The binder covered a patch of the ribosomal silencing factor RsfS from Bacillota where a beta sheet met neighbouring helices and loops. The strands presented charged side chains beside aromatic and aliphatic ones, while the helices added mostly hydrophobic surface.

Target sequence: MGAGDGLVCGKAARRARSDHETNTDKQRHGGIQLNETIKQKALGVCEVLYNKKALDIVAIHVADKTIVADWFIICSGRAVQQVKSLADEVDHKAEELGLTLRRSEGYGEGKWVVLDFADILVHIFYPDERKYYNMERLWDEDDSAIRYSLLREEEEREAARLKKEQGAKE

Starting minibinder, 71 residues: NKDFDEFAKRLKKKLRAEYRANGVITLDAIYAAAEETAKEMPQIKEQGYSAGALTMEGIKLAQEVDKEEKQ

Modelled complex:
């Protein structure tokens, strides 16, 4: 197999093909977790979005509801430019997360961008469009979605509270 | 809005046919069906519906078909 031929120059880390290599690539490589589950990859996307200041990040496990993907990730940007910037950042980090972008939709208008990573579909909305389509109602009927922004915001608030308590006790 | 409703109706019919022929509706089949339906109804793109809106409707409709056919 000519992995590395052609060069890619140095970057031979392109994954070989479309693999769903369940059989062996599950081994961990020290801190990178390159063989993580699809859930771990979805949470990695959520973290990329959170660090880029996306709003209301929600991850919905849909593998038992449809065969089109395992996870839908939904978030909002505050403006068209942020929606596009969020899409760019997810795409930029995708290889690091072990994801290959197959197709994107809606980037030019920046009101609803869909990034198709096969097992994970990322939906980045301008807020009005998100409210209108209401994907969460359709796909999170059992209220089991991971409300990623809420969890991370609460985690940060608790860390700040503890820091204040330590400073007040000195 | 009436044109989008007709778009959705035609798209769902294609997705149901896909399910009945193959037992499954893949995302690639959704893309193809949405593109085919949009070609039949060029007014949909002229009215400004983005490809993402059409694909999302297809995903929603595929889930509906799947639930309906498994009953």

All structures and binding effects here were computed, and only experiments could confirm them. Each mutant was built on the best design so far, called the reference, and compared with it.

The first mutant, Y31R, put a positive charge in place of an aromatic ring on binder helix 2. The starting design had no reliable placement on the target, so Tyr31 had no assignable partners. With Y31R, the prediction was that the binder may well bind the target less avidly. It remained unplaced, leaving no contacts to explain the loss, and Tyr31 was kept.

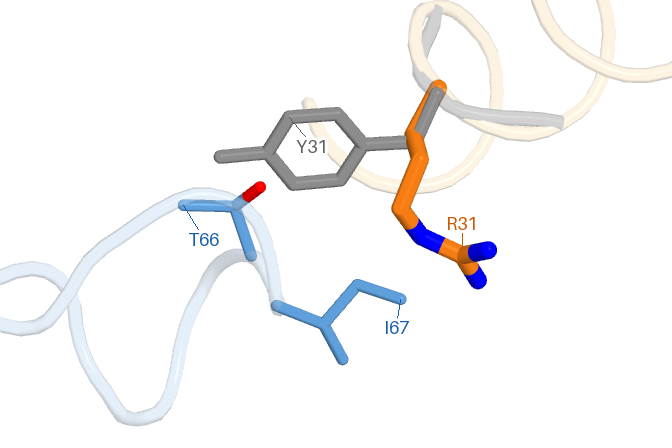
Y31R near target Thr66 and Ile67, with the old binder laid onto the new pose (old side chain gray, new one orange, target residues blue). Throughout, dashed lines are the polar contacts of just the one model drawn; some don't hold up in repeat predictions, and the text doesn't count them.

E35K reversed a charge one turn further along helix 2, where the partners of Glu35 were equally uncertain. After E35K, the modelled binder likely bound more loosely. Again no dependable pose emerged to suggest a reason, and the mutation was dropped.

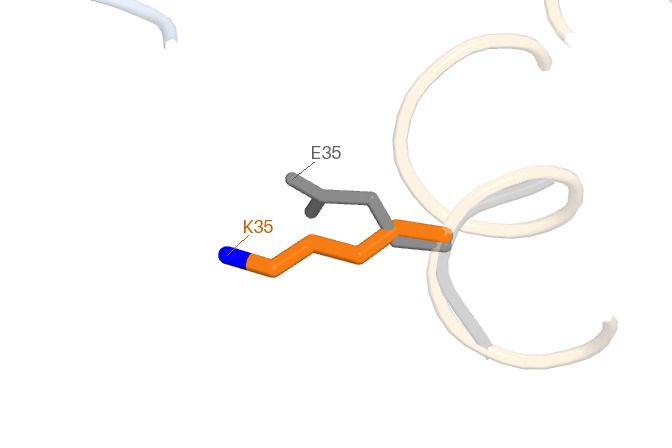
E35K, with the old binder laid onto the new pose and no target residue close enough to draw.

E35W and M56F together introduced aromatic rings on helices 2 and 4, replacing residues without defined contacts. Set against the reference, this mutant was predicted to bind more weakly. The added hydrophobic surface did not settle the binder anywhere, and the two effects could not be separated.

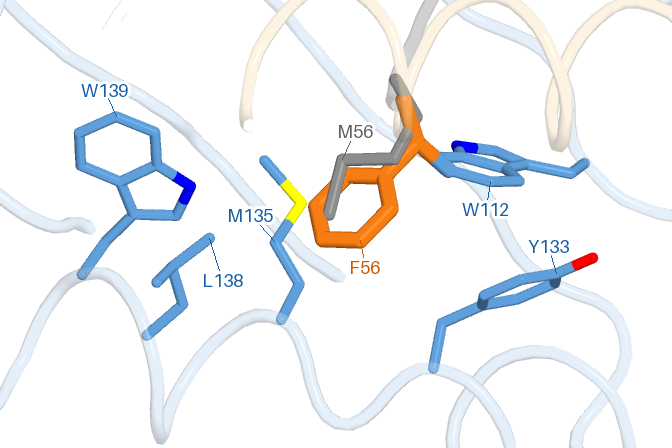
M56F with target Trp112, Tyr133, Met135, Leu138 and Trp139.

G52S added a small polar side chain to helix 4, where Gly52 had no known partner. With G52S, the models suggested, the binder may well bind the target far more avidly. A defined pose appeared, in which Ser52 rested against target Trp112 and hydrogen-bonded to its backbone. Serine probably supplied a short anchor to the sheet, and replacing flexible glycine may also have steadied the helix. This mutant became the reference.

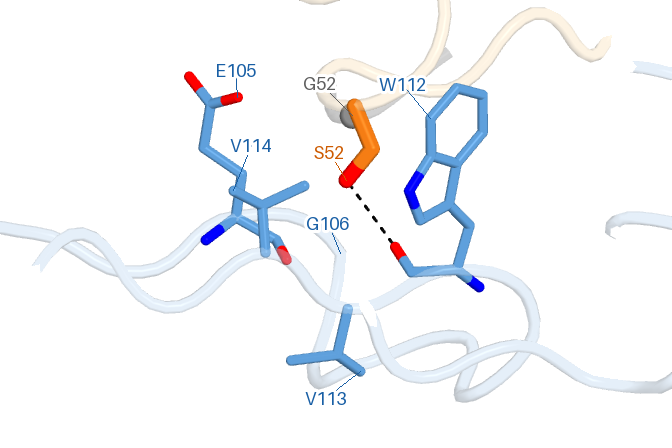
G52S with target Glu105, Gly106, Trp112, Val113 and Val114.

The next mutant combined V24A with S52P. Val24, in a binder loop, had only grazed target Ile67, while Ser52 had held its hydrogen bond to Trp112. After both mutations, the binder likely bound far tighter, according to the prediction. Pro52 nestled against target Glu105, Gly106, Trp112 and Val114. Ala24 made no lasting contact, and binder Gln63 lost a hydrogen bond to the backbone of target Lys65. Broader packing by the compact, rigid ring plausibly outweighed the lost bonds, although neither mutation was tested alone. Both were carried into the new reference.

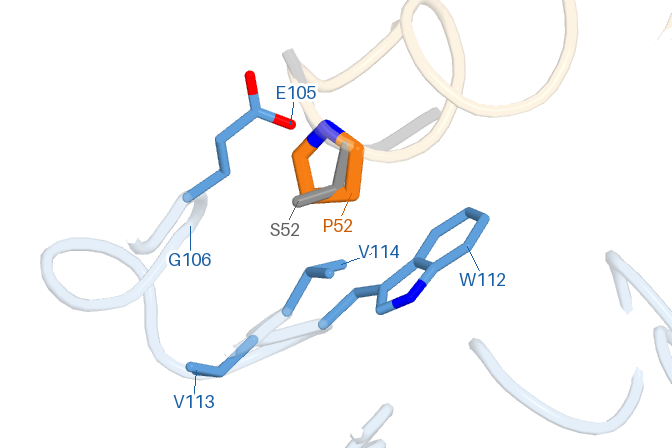
S52P with target Glu105, Gly106, Trp112, Val113 and Val114.

P52Y placed a large aromatic side chain where proline had met those same target residues. Compared with the reference, the mutant was computed to bind far more weakly. The binder no longer had a credible pose, which suggested that tyrosine was too bulky for a spot where the helix lay so close to the sheet. Pro52 stayed.

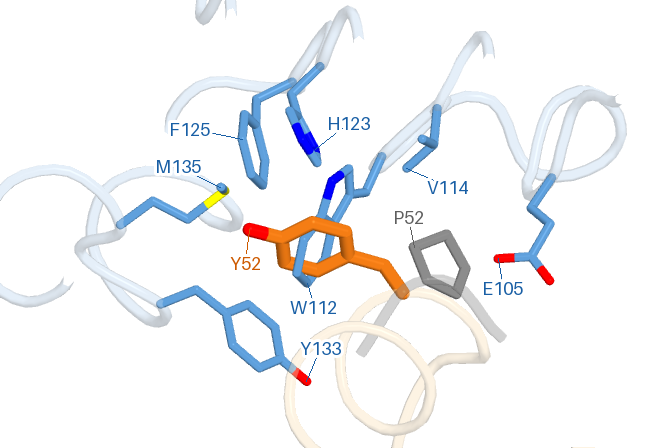
P52Y laid onto the earlier design's pose, with target residues including Glu105, Trp112, Val114 and His123.

Y31Q returned to helix 2. In the reference, Tyr31 lay against target Arg103, Glu105 and Asp116 and hydrogen-bonded to Asp116. With Y31Q, the binder was expected to bind the target far less avidly. Gln31 touched and hydrogen-bonded to Arg103 and Glu105, but the pose moved and two salt bridges broke, from binder Asp28 to target Arg102 and from binder Glu35 to target Arg103. Tyrosine probably held the helix where those charges could pair, and it was retained.

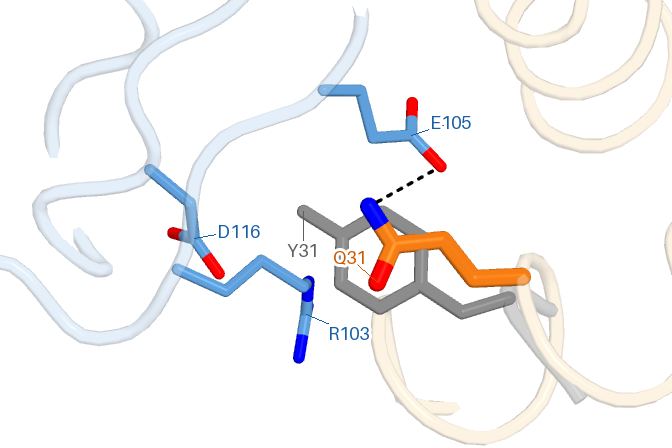
Y31Q with target Arg103, Glu105 and Asp116.

P52S and Q63E changed helix 4 in two places. Pro52 had sat against the sheet, and Gln63 had brushed the target loop at Lys65, Thr66 and Ile67. After this pair, the modelled binder likely bound far more loosely. Ser52 recovered the backbone hydrogen bond to Trp112 but packed against that residue alone, Glu63 leaned on Lys65 and bonded to the backbone of Ile67, and binder Met56 reached target His123. The result fitted the idea that proline's packing was worth more than serine's bond, though a cost from Glu63 could not be excluded. Neither mutation was kept.

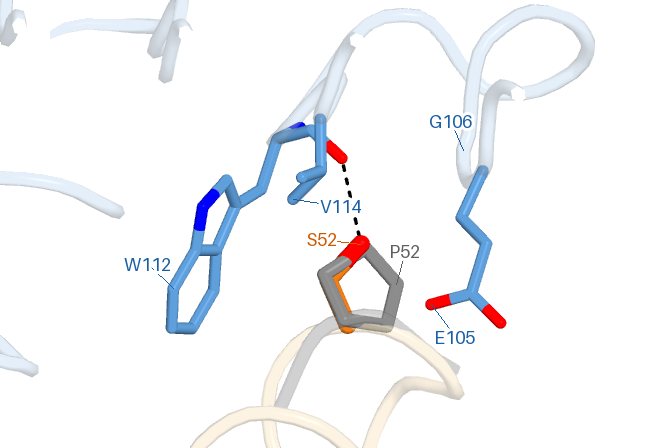
P52S with target Glu105, Gly106, Trp112 and Val114.

A53E introduced an acid on helix 4, where Ala53 had touched target Tyr133. Between this mutant and the reference, predicted binding was about the same. Glu53 lay against target Trp112 instead, and binder Met56 picked up target His123. One aromatic neighbour had apparently been traded for another at little cost, and the reference stood.

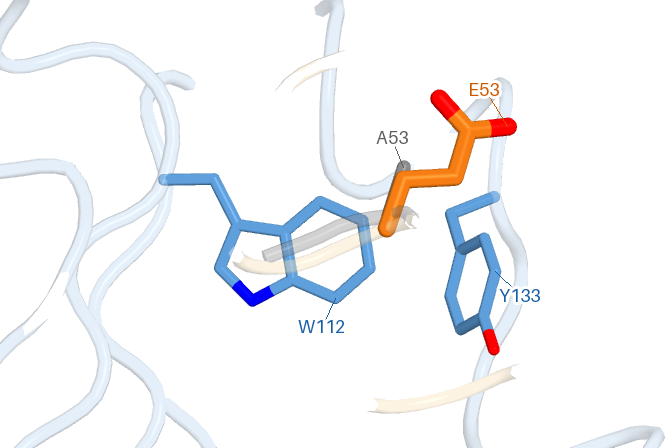
A53E with target Trp112 and Tyr133.

N22K and M56E added opposite charges. Asn22 on helix 1 had made no persistent target contact, whereas Met56 had lain among target Trp112, Met135 and Trp139. With these mutations, the models indicated, the binder may well bind the target much as before. Lys22 found no partner, while Glu56 still packed against Trp112 and Met135 and hydrogen-bonded to Trp139. That bond may have offset the cost of placing a charge among hydrophobic residues. The pair was not adopted.

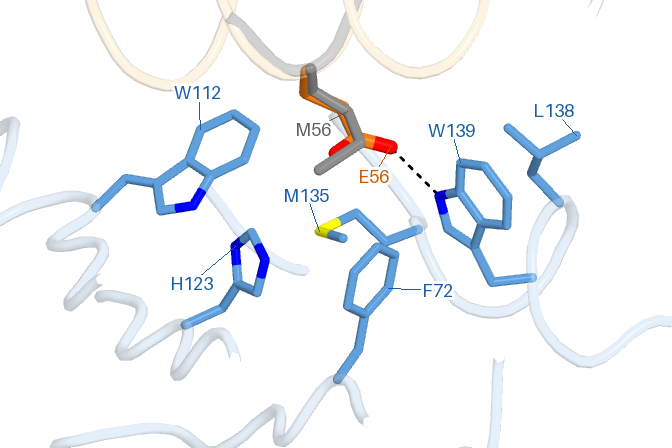
M56E with target Phe72, Trp112, His123, Met135, Leu138 and Trp139.

Y31R was then made in the current reference, replacing the ring that spanned target Arg103, Glu105 and Asp116. After Y31R, the computed binding was likely far looser, and the binder could no longer be placed with confidence. Although the two target acids might have seemed good partners, arginine may have been repelled by Arg103 or been too flexible to stand in for the ring. Tyr31 remained.

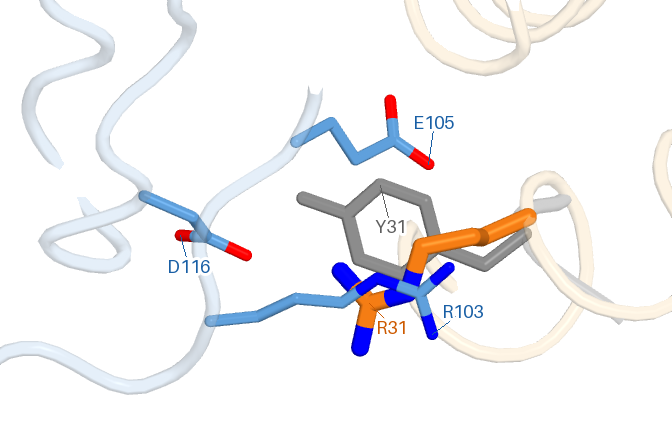
Y31R laid onto the earlier design's pose, with target Arg103, Glu105 and Asp116.

P52F and I59F put two phenyl rings on helix 4. Pro52 had occupied the site beside target Trp112 and Val114, and Ile59 had contacted target Val68 and Trp139. Relative to the reference, the mutant was predicted to bind far more weakly. It had no trustworthy pose and was set aside. Crowding at position 52 would have matched the P52Y result, but the effect of Phe59 itself remained unknown.

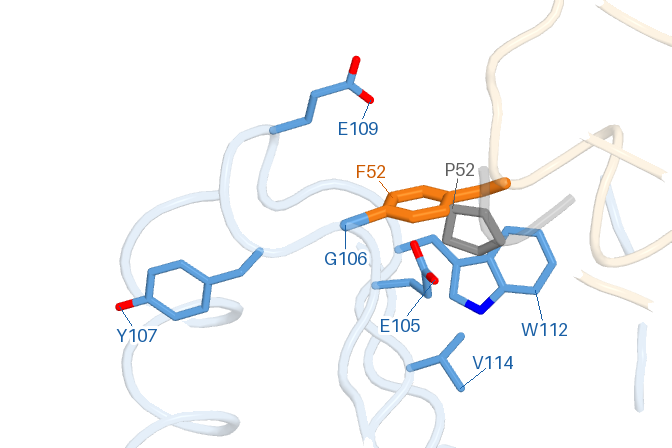
P52F with target Glu105, Gly106, Tyr107, Glu109, Trp112 and Val114.

N22Y and M56N again changed the unengaged Asn22 and the methionine that lay against target Trp112, Met135 and Trp139. With this pair, the binder was expected to bind the target about as before. Tyr22 made no stable contact, and the shorter Asn56 kept only Trp112. The binder shifted, however, so that its Lys60 met target Leu138, while its Gln63 touched Trp139 and hydrogen-bonded to the backbone of target Lys65. These gains may have balanced the lost packing. The reference was unchanged.

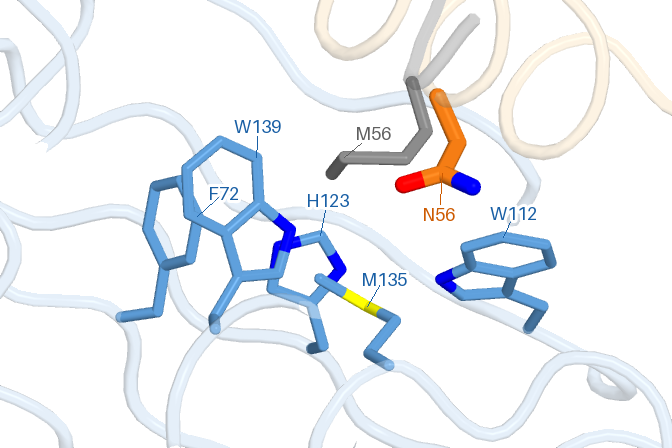
M56N with target Phe72, Trp112, His123, Met135 and Trp139.

A34I enlarged a helix 2 residue that had no regular contact with the target. After A34I, the modelled binder likely bound more loosely. Ile34 did not engage the target either, but binder Tyr31 lost target Glu105, and binder Glu35 lost its salt bridge to Arg103. Binder Met56 gained target His123 and Tyr133, and binder Asp28 escaped the like charge of target Asp116, evidently without making up the difference. The branched side chain may have disturbed the seating of helix 2, and Ala34 was kept.

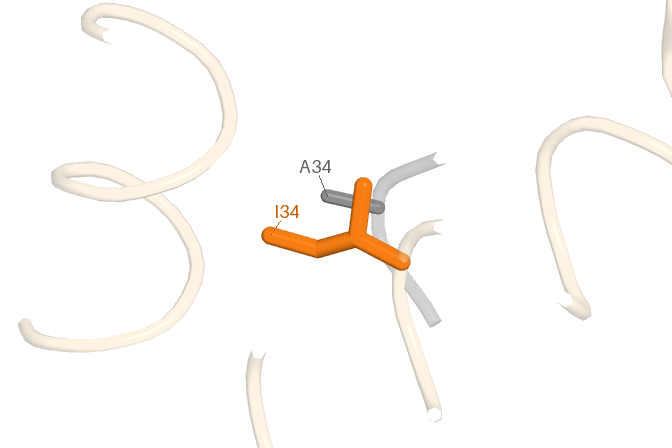
A34I, with no target residue close enough to draw.

E35R reversed the charge of the glutamate that had formed a salt bridge with target Arg103. Against the reference, the mutant was computed to bind more weakly. Arg35 found no steady partner, as might be expected of a positive charge near another arginine. Binder Asp28 paired with Arg103 instead, and binder Met56 and Gln63 gained packing against target His123 and Thr66, respectively. These contacts apparently did not replace the original bridge, and Glu35 stayed.

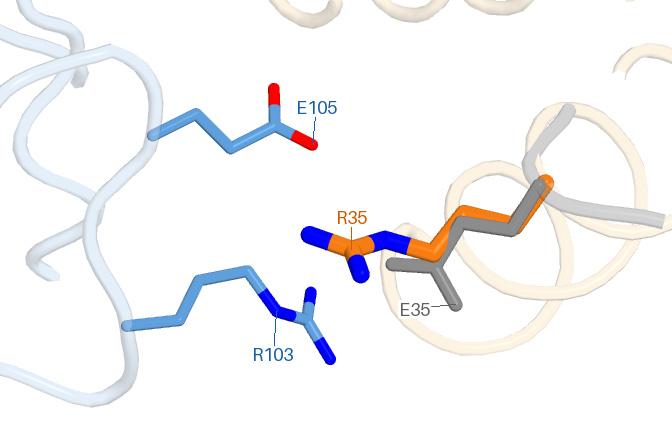
E35R with target Arg103 and Glu105.

Y31F removed only the hydroxyl through which Tyr31 had bonded to target Asp116. With Y31F, the prediction was that the binder may well bind the target less avidly. Phe31 still lay against Arg103, Glu105 and Asp116, but the hydrogen bond and the salt bridge from binder Glu35 were gone, while binder Leu27, Met56 and Gln63 gained some packing. The loss was milder than with glutamine or arginine in the same reference, suggesting that ring and hydroxyl both contributed. The mutation was not kept.

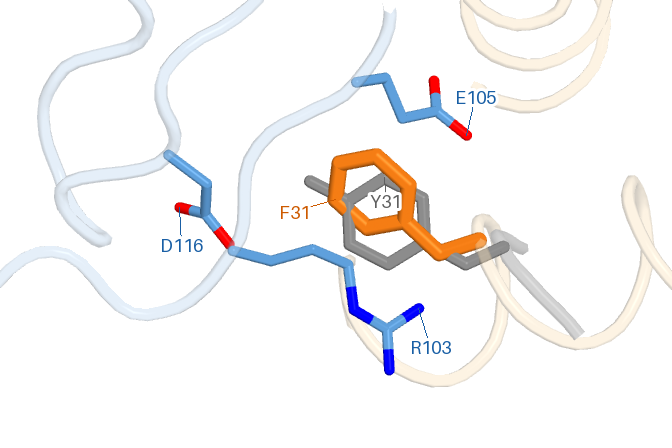
Y31F with target Arg103, Glu105 and Asp116.

The best design overall was the fifth mutant, which differed from the start by V24A and G52P and was predicted to bind far more tightly, with a well-defined interface.

Final sequence: NKDFDEFAKRLKKKLRAEYRANGAITLDAIYAAAEETAKEMPQIKEQGYSAPALTMEGIKLAQEVDKEEKQ

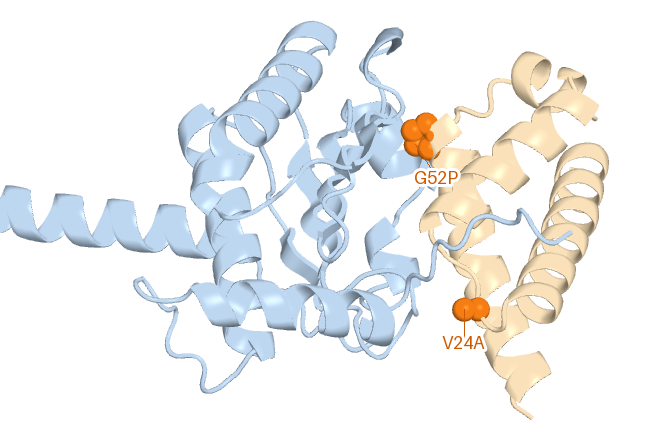
The final complex, with the target pale blue, the binder pale orange and the side chains that differ from the start as orange spheres.

Taken together, the predictions favored a binder that met this target with two helices. On helix 4, they favored a compact residue at position 52 against target Trp112 and Val114, with proline in the best design. Nearby, binder Ala51 packed against target Glu105 and Thr55 hydrogen-bonded to it, while Met56 and Ile59 covered the hydrophobic surface around target Trp139 and Asp66 touched target Ile67. Position 53 tolerated glutamate, and position 56 tolerated glutamate or asparagine alongside changes at position 22, all without gain.

On helix 2, the predictions favored tyrosine at position 31, with its ring across target Arg103 and Glu105 and its hydroxyl on Asp116, a small residue at 34, and an acid at 35 facing Arg103. Binder Asp28 paired with target Arg102 and Leu27 touched target Leu121, though neither was varied. The changes to avoid were large aromatic side chains at 52, any of the tested replacements for Tyr31, branched bulk at 34 and positive charge at 35.